# Substitutions in a minibinder against a putative pre-16S rRNA nuclease

The target is a bacterial putative pre-16S rRNA nuclease.

Target sequence: MPRVLAIDYGDRHLGLALSDLLEITAQPFGTYTLKASQEENRKFFSDLVKEKKIEEIILGLPIRMDGTEGSRAELTRKFARWLEEATGQKVILWDERLTTKEALKRLDSFKGSFREKKAREDEQAAVIILETYLEKKRYHADRSEENS

Starting binder sequence: NRQGRALDEAIERSDRFLRRRGIAAPGRRIRRAIRRGLRRGGLSRRELARHMFSYMRAMRRAARAAGIRLSEEEAEEILAEAHREALRRLARQ

A model of the two together, with the target as the first chain:
Amino acid sequence: MPRVLAIDYGDRHLGLALSDLLEITAQPFGTYTLKASQEENRKFFSDLVKEKKIEEIILGLPIRMDGTEGSRAELTRKFARWLEEATGQKVILWDERLTTKEALKRLDSFKGSFREKKAREDEQAAVIILETYLEKKRYHADRSEENS
Amino acid sequence: NRQGRALDEAIERSDRFLRRRGIAAPGRRIRRAIRRGLRRGGLSRRELARHMFSYMRAMRRAARAAGIRLSEEEAEEILAEAHREALRRLARQ
């Protein structure tokens, strides 16, 4: 029934990934550039959540490698609260310290322009966040089965 | 693994739904493959995805043969409803 949406949150450029309705795959879903109008941004996410039947949102949280949070993490937490209000859906913050390195590795042979490569990096980061989240859900489901 | 068992049961339930609509149920071979994977210690996410997509394609072909057009999204919705039912059943065990 529900899909999971993953977001790689940067400045105003968001990488997006979406699960299938069985939560087996993490699929690239493009990027979204935040508009100056919060009404436009609210409409985009509320429409997306309804249309794609999203009930969980995973938002990448940029934690420094030493585990501390900076101003970018604070902005991300503010966006998470706004997003919960705008969509009515649960937003889970996700530690992404290794996600950017993995995204760059997957795109090592990409030969597009810098802007095209950056957009693909953001999208791929969102895919990695979602893949990792879905693997965690599968792992916990399997452990529950073993213990029952 | 739980996801493999859930997908196997989901395909069984989806096949029953299709038969009630006069659509030939296409899931037998795919279910056998899933069960073989379960016996070998479980299915990876990649294997589960392959079986899911194979079944959805087979469902769309079977529906077309019965004069019914299913979009990819509609086929996914049919399987996903059966999958939710399978997960609810497995959760009661």

All structures and binding outcomes described here come from computation, and none from measurement.

Round 1. M52R brings a large predicted loss against the starting design, which remains the current lead. Met52, in binder helix 3, rests against the target's Asp20, Leu22 and Ile24, whereas the arginine variant has no reliable placement. Despite the nearby aspartate, this partly nonpolar site probably accommodates a charge poorly.

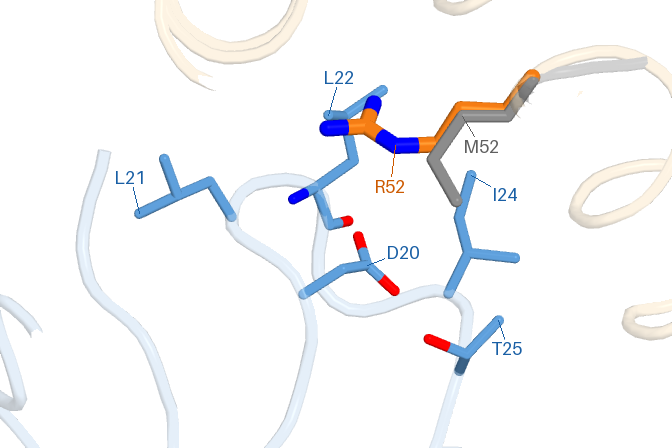
M52R laid onto the earlier pose near target Asp20, Leu21, Leu22, Ile24 and Thr25, with the old side chain gray, the new one orange and target residues blue. In every panel, a dashed line is a polar contact in that particular model; a bond that most other predictions lack is treated as absent in the text.

Round 2. F53Y leaves predicted binding about level and is not kept. Either ring, in binder helix 3, lies against target Thr25, and the tyrosine adds a hydrogen bond to target Gln27. Meanwhile binder Arg2 trades backbone hydrogen bonds for a salt bridge, and the changes yield no net benefit.

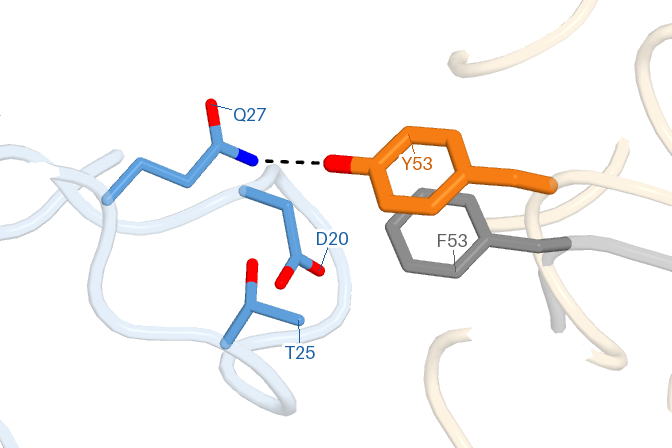
F53Y with target Asp20, Thr25 and Gln27.

Round 3. With R5L, the design ranks about the same, so the current lead stands. Arg5, in binder helix 1, forms a salt bridge with target Glu145, while leucine finds no lasting partner. That ion pair appears dispensable.

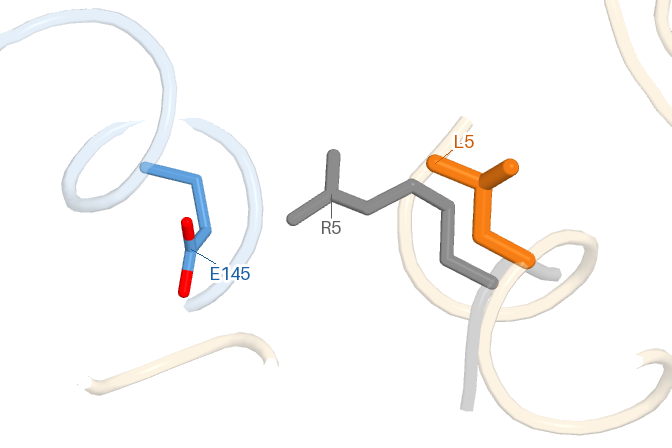
R5L with target Glu145.

Round 4. A49Q and H83K together rank far worse and are discarded. Binder Ala49, in helix 3, only grazes target Ile24 and Thr25, and His83, in helix 4, leans on target Leu22. The variant cannot be placed with confidence. Crowding at 49 or a charge beside the leucine could be responsible, but the two effects cannot be separated.

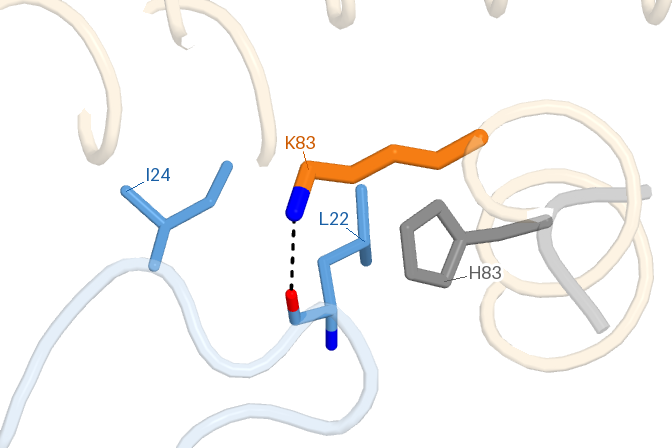
H83K with target Leu22 and Ile24.

Round 5. Q93K makes no appreciable difference to the prediction and is not adopted. Neither residue at the binder's C-terminus keeps a contact with the target, so the added charge has no evident partner.

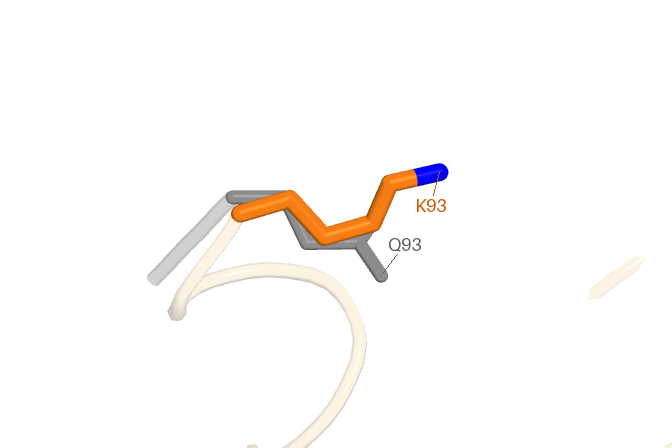
Q93K, with no target residue near enough to draw.

Round 6. A80E is predicted to impair binding severely and is dropped. Ala80, in binder helix 4, sits against target Leu21, and with glutamate no dependable complex emerges. A larger, charged group is probably hard to fit against this hydrophobic side chain.

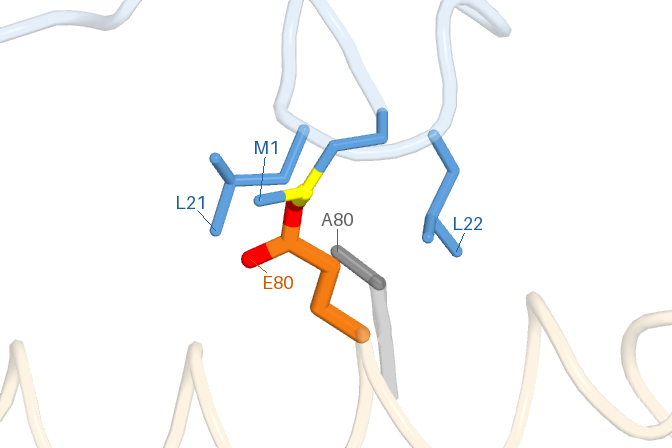
A80E with target Met1, Leu21 and Leu22.

Round 7. R2Q comes out even in the prediction, leaving the current lead unchanged. Arg2, in binder helix 1, touches target Ala141 and makes backbone hydrogen bonds with Asp142 and Glu145. Glutamine keeps only the bond to Asp142, which suggests that arginine is not required here.

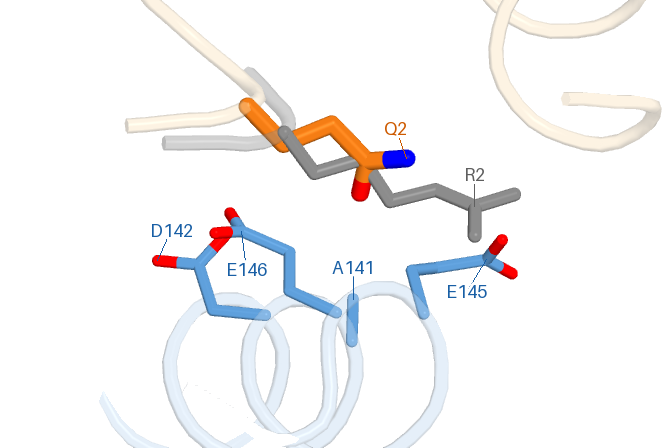
R2Q with target Ala141, Asp142, Glu145 and Glu146.

Round 8. R45F with A80I falls far behind in the prediction, and neither is kept. Arg45, in binder helix 3, lies against target Ile24 and forms salt bridges with Glu131 and Glu135. Phenylalanine cannot make those ion pairs, and isoleucine at 80 adds bulk beside target Leu21. Either could explain why the variant has no trustworthy pose.

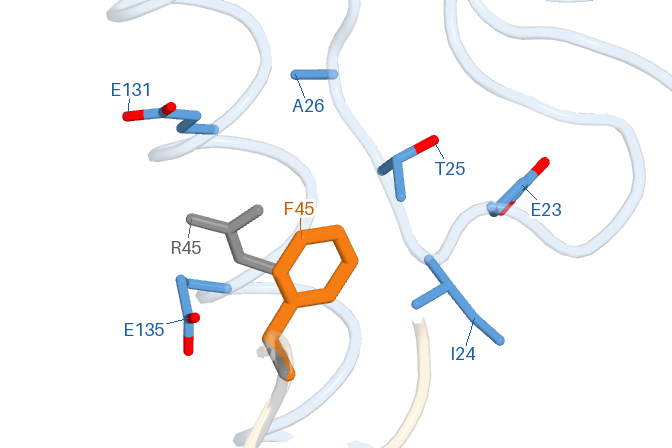
R45F laid onto the earlier pose near target Glu23, Ile24, Thr25, Ala26, Glu131 and Glu135.

Round 9. Under R45K, the modelled interaction gets much weaker, and binder Arg45 stays. Lysine preserves the charge, yet the variant has no reliable placement. Arginine's longer reach and broad guanidinium group, able to donate several hydrogen bonds, probably matter in engaging the target's glutamates.

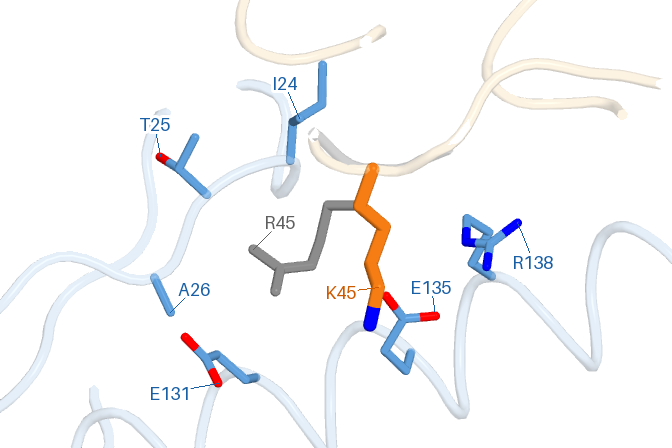
R45K laid onto the earlier pose near target Ile24, Thr25, Ala26, Glu131, Glu135 and Arg138.

Round 10. H83Y gives a predicted gain and becomes the current lead. Like histidine, tyrosine rests on target Leu22, and binder Ala80 now touches that leucine too, although the binder's Arg2, Arg5 and Arg45 each lose a contact. The larger ring may fit this hydrophobic spot better in this design.

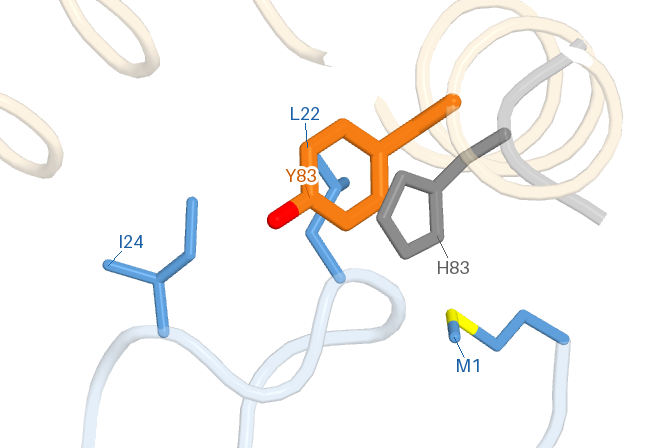
H83Y with target Met1, Leu22 and Ile24.

Round 11. E77L ranks worse than the current lead and is set aside. Glu77, in binder helix 4, pairs with target Lys53, whereas leucine only brushes target Leu21. So marginal a nonpolar contact apparently cannot replace the salt bridge.

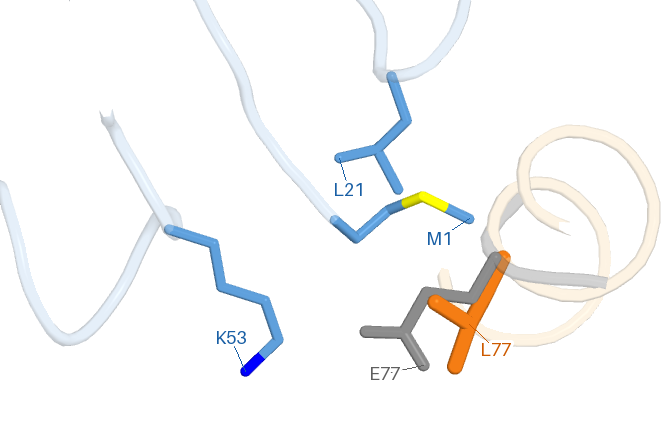
E77L with target Met1, Leu21 and Lys53.

Round 12. N1D and R2L together are predicted to improve binding, and both enter the current lead. Binder Asn1 has no stable contact by this stage, while Asp1 forms a salt bridge with target Arg138, albeit close to the like charge of Asp142. Leu2 gives up Arg2's salt bridges to target Asp142 and Glu145, but still touches Glu145 and makes a backbone hydrogen bond with Asp142. Binder Gln3 exchanges its hydrogen bond to target Arg138 for one to the Glu23 backbone, and binder Leu43 gains a backbone hydrogen bond with Arg138. Neither substitution can be credited alone.

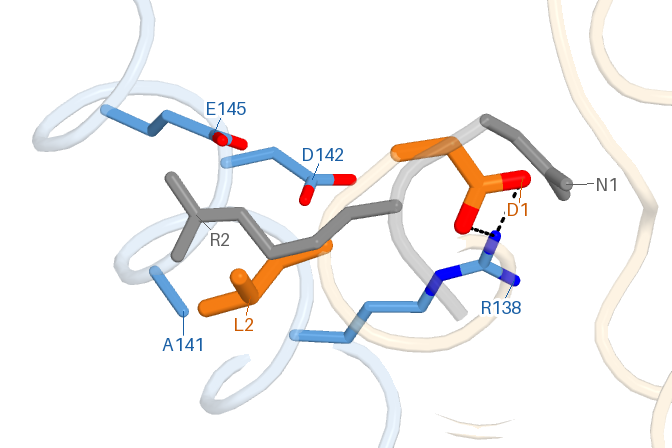
N1D and R2L with target Arg138, Ala141, Asp142 and Glu145.

Round 13. A large predicted loss follows from L2Y with Y83V, and the pair is rejected. One enlarges the binder residue beside target Asp142 and Glu145, and the other removes the ring lying on target Leu22. No convincing pose remains, and the share of each substitution is unknown.

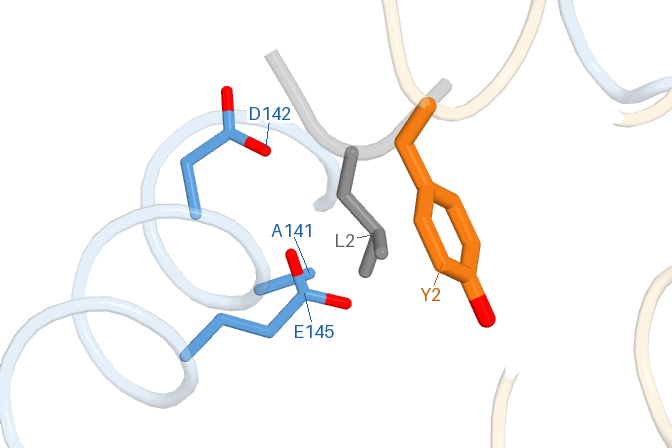
L2Y with target Ala141, Asp142 and Glu145.

Round 14. A49G comes out ahead in the prediction and joins the current lead. Glycine, like alanine, only skims target Ile24 and Thr25. The unchanged contacts do not explain the result.

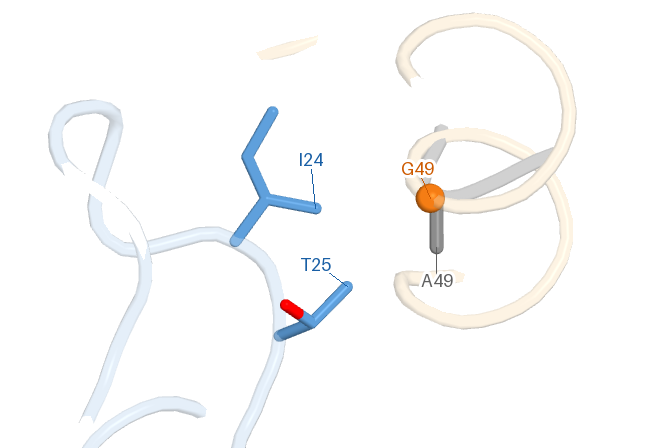
A49G with target Ile24 and Thr25.

Round 15. Combining R45E and R84L ranks far worse, so both arginines stay. Binder Arg45 now hydrogen bonds to the target's Ile24 backbone, lies along Leu134, Glu135 and Arg138, and forms a salt bridge with Glu135. Binder Arg84, in helix 4, touches target Met1. The variant's placement is uncertain, and although repulsion from Glu135 is a plausible cause, a contribution from R84L cannot be excluded.

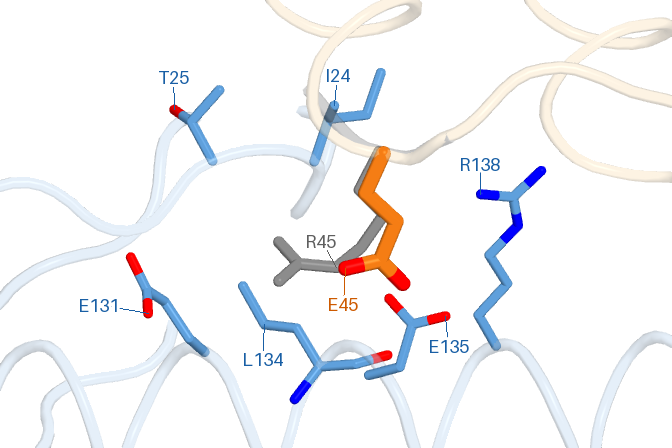
R45E laid onto the earlier pose near target Ile24, Thr25, Glu131, Leu134, Glu135 and Arg138.

Round 16. R45D makes the modelled interaction much weaker and is not retained. Aspartate forms a salt bridge with target Arg138, but sits near the like charge of Glu135 and loses arginine's packing and its hydrogen bond to the Ile24 backbone. Binder Asp1 also loses its salt bridge to Arg138, and Leu2 its bond to Asp142. The new ion pair seems poor compensation for these losses.

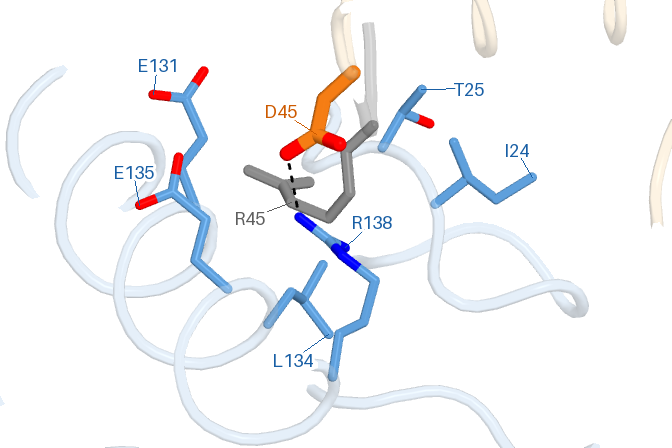
R45D with target Ile24, Thr25, Glu131, Leu134, Glu135 and Arg138.

Round 17. The reversion Y83H leaves predicted binding essentially unchanged, and the current lead keeps tyrosine. Histidine still rests on target Leu22. Binder Ala80 loses its contact with that leucine, while binder Gln3 and Leu7 reach target Ile24 and Leu2 touches Glu145. Tyrosine's earlier advantage thus appears to depend on the rest of the sequence.

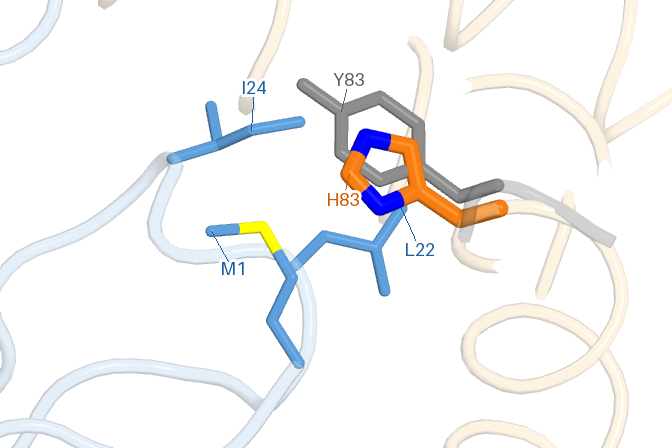
Y83H with target Met1, Leu22 and Ile24.

The best design overall carries N1D, R2L, A49G and H83Y. It ranks far better than the start, with a confidently predicted interface.

Final binder sequence: DLQGRALDEAIERSDRFLRRRGIAAPGRRIRRAIRRGLRRGGLSRRELGRHMFSYMRAMRRAARAAGIRLSEEEAEEILAEAYREALRRLARQ

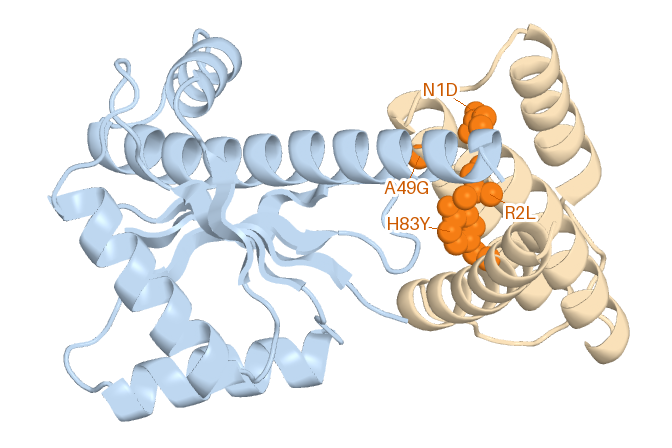
The final complex, with the target pale blue, the binder pale orange and side chains that differ from the start as orange spheres.

The predictions favor a binder that covers the target's Leu21, Leu22 and Ile24 loop with uncharged side chains. That means methionine at binder position 52, a small alanine at 80 and a ring, tyrosine or histidine, at 83, alongside the untested Leu48 and Leu79. Glycine is preferred to alanine at 49. Around this patch, they favor arginine at 45 facing target Glu135 and glutamate at 77 facing target Lys53. The binder's Asp1 and Leu2 are favored as a pair, beside target Arg138 and Asp142. Binder Glu76 also forms a salt bridge with target Arg3, though its importance is untested, while positions 5, 53 and 93 tolerate the substitutions tried. The predictions argue against arginine at 52, glutamate at 80, leucine at 77 and every tested replacement of Arg45, even lysine.